The starting design is a 121-residue nanobody directed at a ferrous iron transporter FeoA-like domain-containing protein from a Candidatus Aminicenantes bacterium.

Target: MVTIDLVDAPANTELEVLEINAGKTAKKRLISMGIHTGDKLIKYEGASWGPVLVKNITLNSTKIAIGRGLALRIWVGYAAKENS

Starting binder: QVQLVESGGGLVQAGGSLRLSCTASGYFSSIITLAWYRQAPGKERELVAAITRYHHTLYADSVKGRFTISRDNTKNTVSLQMDSLKPEDTAVYYCNALILDETRKEYISFWGQGTQVTVSS

Computed backbone of the complex, before any changes:
């Protein structure tokens, strides 16, 4: 498992939320939107400059839109392809 | 092909400091994440610290306040300053880079060979 910010994370891939490295207010907002450490997300394909769109697989949520500034503070892990 | 070369490991007494360095070389476009992992004998490899191309950082709880990760995108180098070292920090430390493979349009993970850090009591 490797680590990456949610903005750069690959689409259509299962991601695990490792840490939300943001201030208290921003963390509370993410929790109220249904994003918690340990949750499994899948990221939708989207524009490189728009909001990051995810589904919380753990909670079977609807689509959640996260602003890019906040998404840069969300660390996720996934099973990346390794150099062979 | 990308190669990661670690340096800076060694033997140090508890309370001491070490600075690890890792330089990426070869043909690549963008290094997305640089990280340090460690593995002690009989244990699984664990994340120590990671840094994004935007310089946001992530640390394992066990090293917060003692270790500092940084990257120099001009030299494609990541460093780990390790202060207040403990015997529990003894492990092989591995540099990891997540790099965009332009041909495959996907990220590929690359690992260094590892550098031994030994902290004596």
């Amino acid at each position: 498992m490797v680590t990456i910010d949610l903005v750069d994370a690959p689409a259509n891939t299962e991601l695990e939320v490792l840490e939300i490295n943001a201030g208290k207010t921003a963390k509370k907002r993410l929790i109220s939107m249904g994003i918690h450490t340990g949750d499994k997300l899948i990221k939708y394909e989207g524009a490189s400059w728009g909001p990051v769109l995810v589904k919380n697989i753990t909670l079977n949520s609807t689509k959640i839109a996260i602003g890019r500034g906040l998404a840069l503070r969300i660390w996720v892990g996934y099973a990346a392809k390794e150099n062979s | 092909q990308v190669q990661l070369v670690e340096s800076g490991g060694g033997l140090v007494q508890a309370g001491g400091s070490l600075r690890l360095s890792c330089t990426a070389s070869g043909y690549f476009s963008s290094i997305i994440t640089l990280a340090w992992y460690r593995q002690a004998p009989g244990k699984e490899r664990e994340l120590v610290a990671a840094i994004t191309r935007y310089h946001h950082t992530l640390y394992a709880d066990s090293v917060k306040g003692r270790f500092t990760i940084s990257r120099d995108n001009t030299k494609n180098t990541v460093s780990l300053q390790m202060d207040s070292l403990k015997p529990e920090d003894t492990a092989v430390y591995y540099c990891n880079a997540l790099i965009l493979d332009e041909t495959r349009k996907e990220y590929i993970s690359f690992w260094g060979q590892g550098t031994q850090v030994t902290v004596s009591s």

All structures and binding changes are computed, not measured in the laboratory. Numbering runs sequentially along each chain, and residues are the binder's unless labelled as the target's.

CDR1 rests on target T3, I4 and D8. CDR2 covers target D5, L72 and W75, with salt bridges from R53 to target D8 and from framework K64 to target E19. CDR3 lies against target V2, I4 and P10, and pairs its backbone with the target's C-terminal tail. This design is the first incumbent, the best so far, on which each mutant is built and against which it is judged.

## Y107E

No effect on affinity is expected from Y107E. The CDR3 tyrosine lies against target I4, D8 and P10 and hydrogen-bonds to the target D8 backbone. Glutamate trades these contacts for a hydrogen bond to target Y78, which may compensate. The incumbent stays.

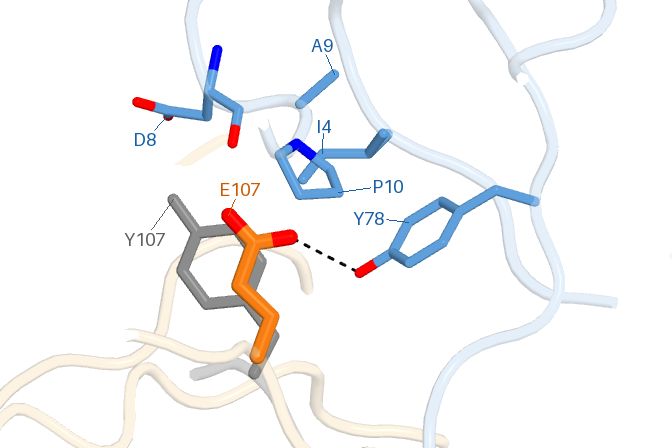
Y107E, with the old side chain gray, the new one orange, and target I4, D8, A9, P10 and Y78 blue. In every panel, a dashed line is a polar contact in that particular model; a bond that most other predictions lack is treated as absent in the text.

## T33E and I108T

For T33E with I108T, the prediction is weaker binding. In CDR1, T33 gives up a hydrogen bond to the target T3 backbone, and its replacement puts a charge against nonpolar target I4, a plausible cost. Position 108 touches target N83 either way. Neither substitution is isolated, and both are dropped.

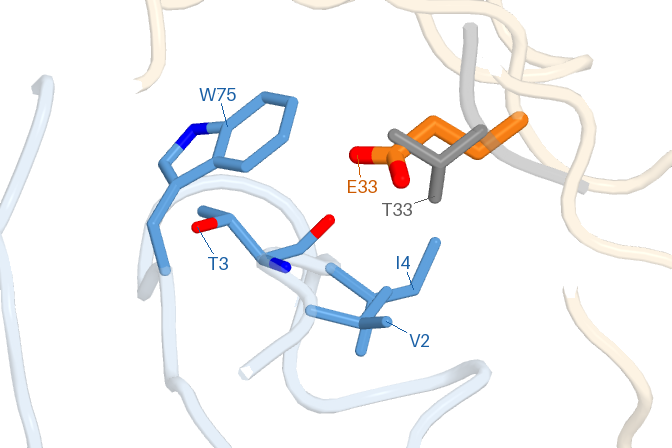
T33E beside target V2, T3, I4 and W75.

## T57V

The T57V mutant is predicted to engage the target as strongly as the incumbent does. This CDR2 position bonds to target N21 through its backbone, which valine does too, so the hydroxyl appears dispensable. T57 stays.

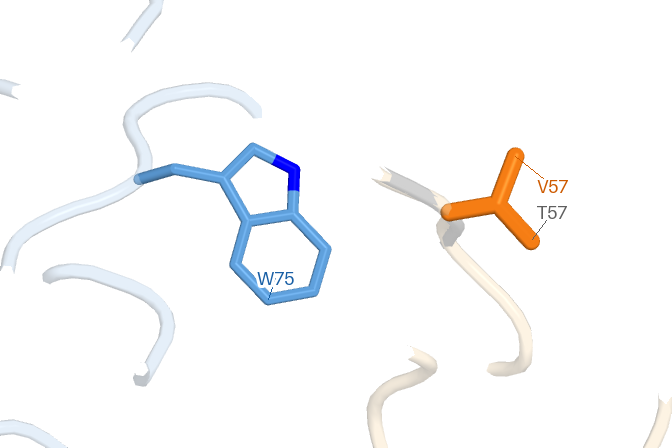
T57V beside target W75.

## H56L and N96F

The modelled outcome for H56L with N96F is a wash. Leucine retains the CDR2 histidine's packing against target L72 and R73, but not its hydrogen bond to the target L72 backbone. In CDR3, N96 grazes target V2, while phenylalanine finds no lasting partner. S109 also loses its hold on the target's tail, so the contacts do not explain the tie. Neither substitution is kept.

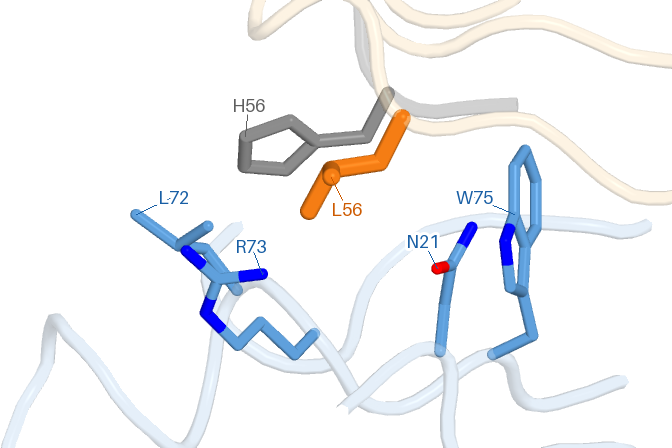
H56L with target N21, L72, R73 and W75.

## R104K

The expected effect of R104K on affinity is negligible. The CDR3 arginine sits near the like charge of target K81, whereas lysine makes no persistent contact. R104 remains.

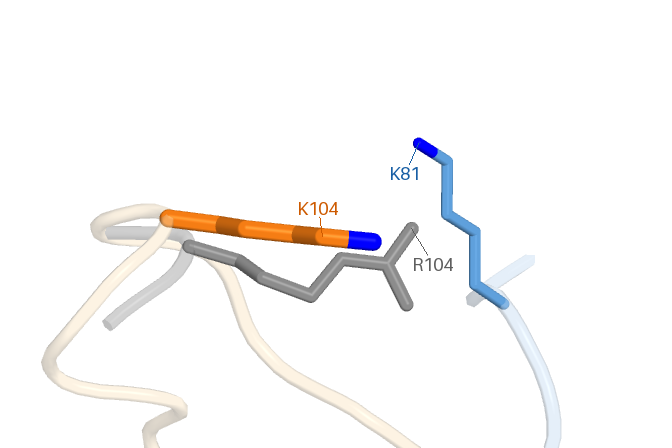
R104K and target K81.

## R104E

For R104E, the computed call is no difference. Reversing the charge could attract target K81, but no stable pair forms, suggesting that this position contributes little. The incumbent is unchanged.

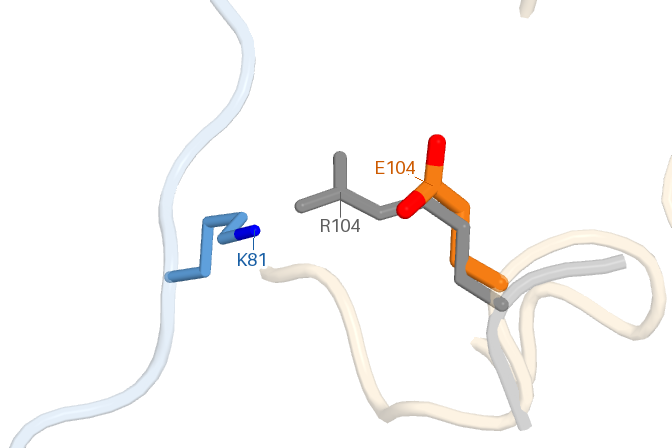
R104E and target K81.

## T52N

The T52N mutant is predicted to engage the target more strongly than the incumbent does. Asparagine preserves this CDR2 position's packing against target D5 and W75 and adds a hydrogen bond to that aspartate. Its amide probably reaches the carboxylate better than the shorter threonine can. T52N is carried forward.

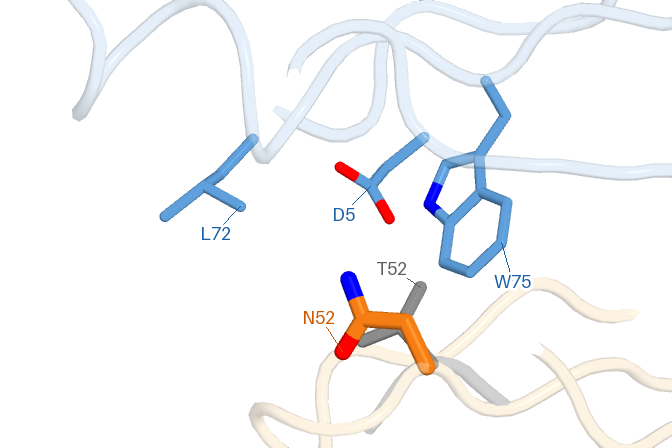
T52N among target D5, L72 and W75.

## I32Y and N52M

Against the new incumbent, I32Y with N52M is a predicted loss. Tyrosine keeps the CDR1 contacts with target I4 and D8 and adds hydrogen bonds to target D5 and D8. Methionine settles against target T3, I4 and W75 but cannot replace asparagine's bond to target D5, and T57 releases target N21. These losses may outweigh the additions, and the pair is dropped.

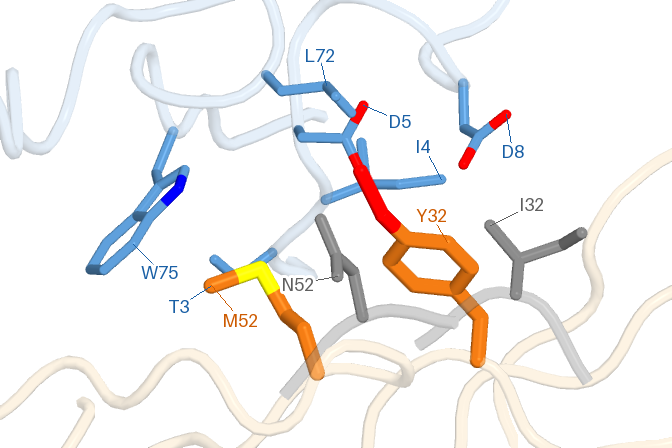
N52M and I32Y with target T3, I4, D5, D8, L72 and W75.

## N96Y and Y107D

The expected effect of N96Y with Y107D on affinity is strongly detrimental. Position 96 only brushes target V2, before and after. Aspartate at 107 forfeits the ring's packing and hydrogen bond and brings negative charge near target D8. Repulsion there or extra bulk at 96 could contribute, and neither substitution is kept.

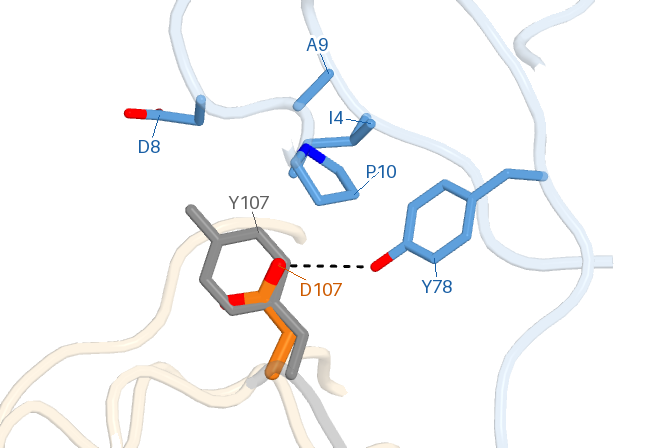
Y107D with target I4, D8, A9, P10 and Y78.

## T57W and S109H

For T57W with S109H, the computed call is worse. Position 57 keeps its backbone bond to target N21 and adds one to target W75. Histidine, however, loses serine's backbone pairing with target K81 and N83 and merely skims target M1 and V2. Release of the tail is a likely cost, though it is not tested separately. The incumbent stays.

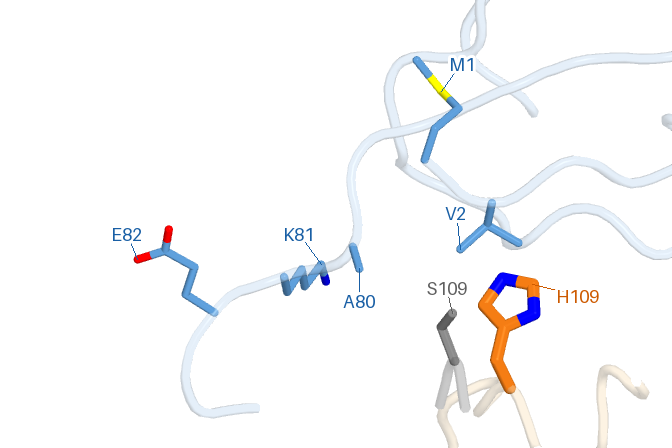
S109H with target M1, V2, A80, K81 and E82.

## N52K and H56D

The mutant carrying N52K and H56D is predicted to engage the target far less strongly than the incumbent does. Lysine replaces the hydrogen bond to target D5 with salt bridges to target D5 and D8, while R53 loses its own bridge to the latter. Position 56 leaves target L72 for target N21, R73 and W75, and Y54 also loses target L72. The new charges seem to displace useful contacts, and both are discarded.

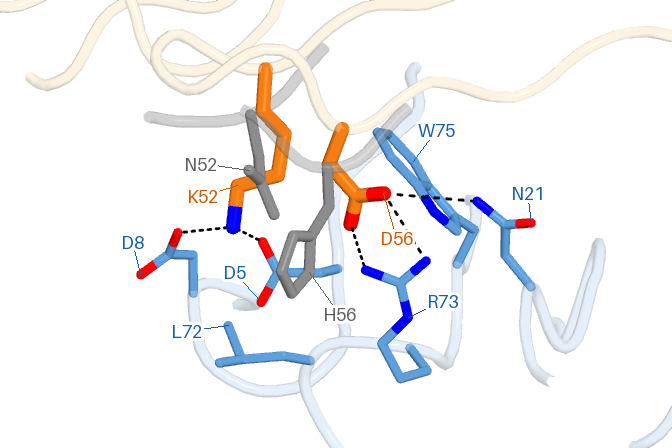
N52K and H56D with target D5, D8, N21, L72, R73 and W75.

## Y107P and F110Y

The modelled outcome for Y107P with F110Y is a gain. Proline has only glancing contact where tyrosine packed against target I4 and D8, and either ring at 110 rests on target N83. Elsewhere, L47, H56 and I108 gain packing on target T3, R73 and E82, respectively. Proline may favorably stiffen CDR3, but the contacts do not establish which substitution helps. Both are carried forward.

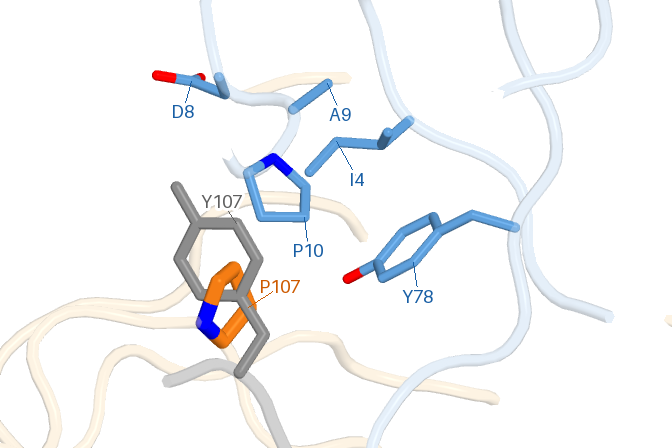
Y107P with target I4, D8, A9, P10 and Y78.

## L58K

No change in affinity is expected from L58K. Lysine retains the CDR2 leucine's contacts with target E19 and W75, reaches target T3 and L18, and forms a salt bridge with target E19. The cost of stripping water from the charges may offset these additions. The incumbent stands.

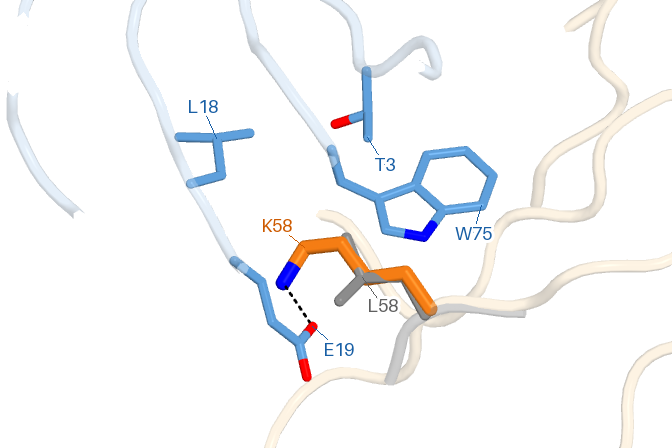
L58K among target T3, L18, E19 and W75.

## R104N

For R104N, the prediction is no difference. Arginine scarcely reaches target K81 in this incumbent, and asparagine has no regular partner, again suggesting a peripheral position. R104 stays.

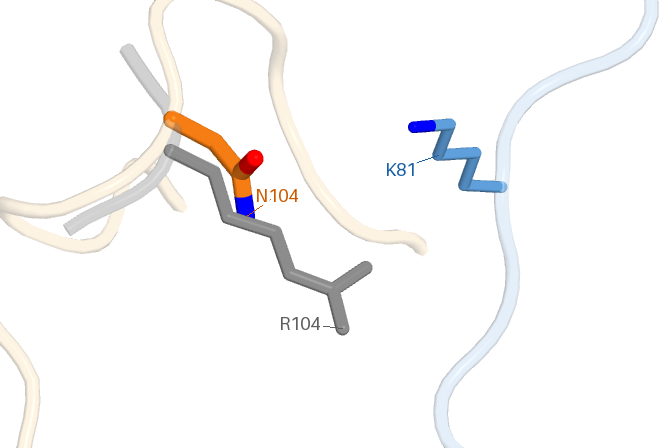
R104N and target K81.

## T33V and Y110F

The mutant carrying T33V and Y110F is predicted to bind less strongly than the incumbent does. Valine packs against target I4 and W75, which threonine only grazes, but the restored phenylalanine loses target N83. Framework Y37 also loses its hydrogen bonding to target T3. Either substitution could be responsible, and both are dropped.

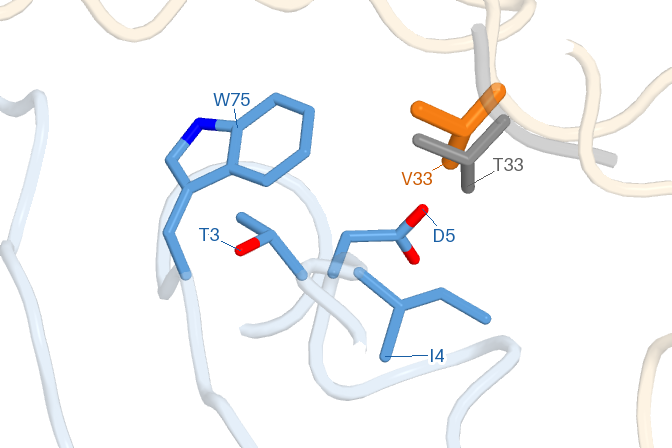
T33V with target T3, I4, D5 and W75.

## N52K and T57L

Relative to the incumbent, N52K with T57L is a large predicted loss. Leucine preserves the backbone bond to target N21. Lysine leaves target W75 and again bridges target D5 and D8, as R53 loses target D8 and Y54 loses target L72. The repeated pattern suggests that lysine competes with R53, although N52K is never tested alone. The incumbent stays.

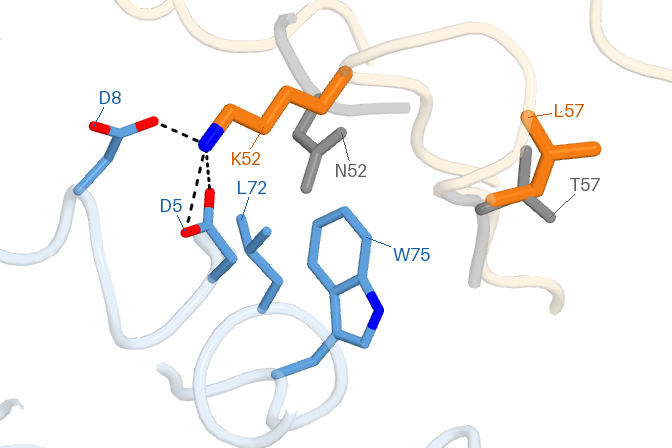
N52K and T57L with target D5, D8, L72 and W75.

## I32L and L58K

The expected effect of I32L with L58K on affinity is beneficial. Position 32 keeps target D8 but releases target I4, against which P107 now packs. K58 again adds a salt bridge to target E19, and N52 gains a hydrogen bond to the target L72 backbone. Since L58K alone makes no difference, the gain appears to need I32L, by itself or together with the lysine. Both are kept.

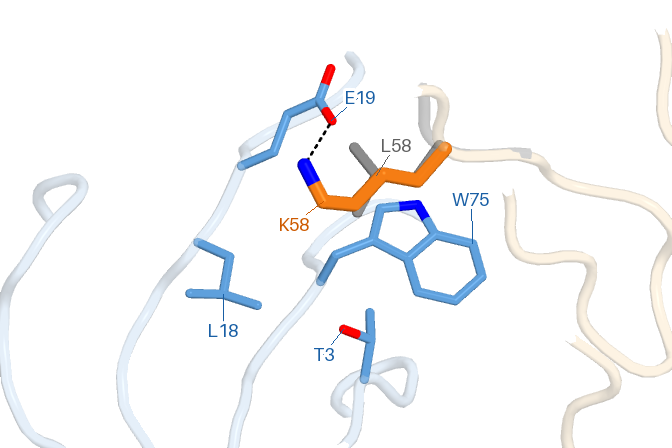
L58K in the double mutant, with target T3, L18, E19 and W75.

## The resulting design

The best design carries I32L, T52N, L58K, Y107P and F110Y. It is predicted to bind far better than the start, and its interface is modelled with confidence.

Final binder: QVQLVESGGGLVQAGGSLRLSCTASGYFSSILTLAWYRQAPGKERELVAAINRYHHTKYADSVKGRFTISRDNTKNTVSLQMDSLKPEDTAVYYCNALILDETRKEPISYWGQGTQVTVSS

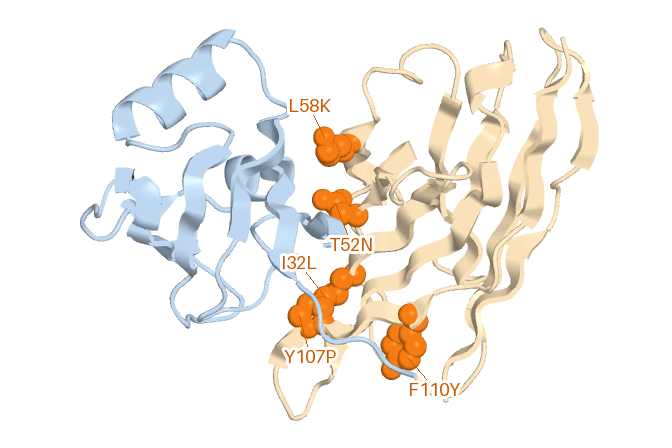
The final complex, with the target pale blue, the binder pale orange and the substituted side chains as orange spheres.

The predictions favor a CDR2 that combines packing around target L72 and W75 with well-placed partners for the target's acidic residues. That means a compact, neutral hydrogen-bond donor at 52 for target D5, R53 for target D8, and lysines at 58 and 64 for target E19, with K58 accompanied by leucine at 32. In CDR3, they favor preserving the S109 backbone pairing with the target's tail, and combining proline at 107 with tyrosine at 110. Position 104 tolerates positive, negative and neutral side chains, and position 57, which bonds through its backbone, accepts valine.

The choices to avoid all come from paired substitutions, so individual blame is uncertain. The largest predicted losses involve lysine at 52, or aspartate at 107 with tyrosine at 96. Methionine at 52, histidine at 109, and glutamate or valine at 33 also appear in mutants predicted to bind more weakly. Added salt bridges are a poor guide here, especially when they displace an existing one.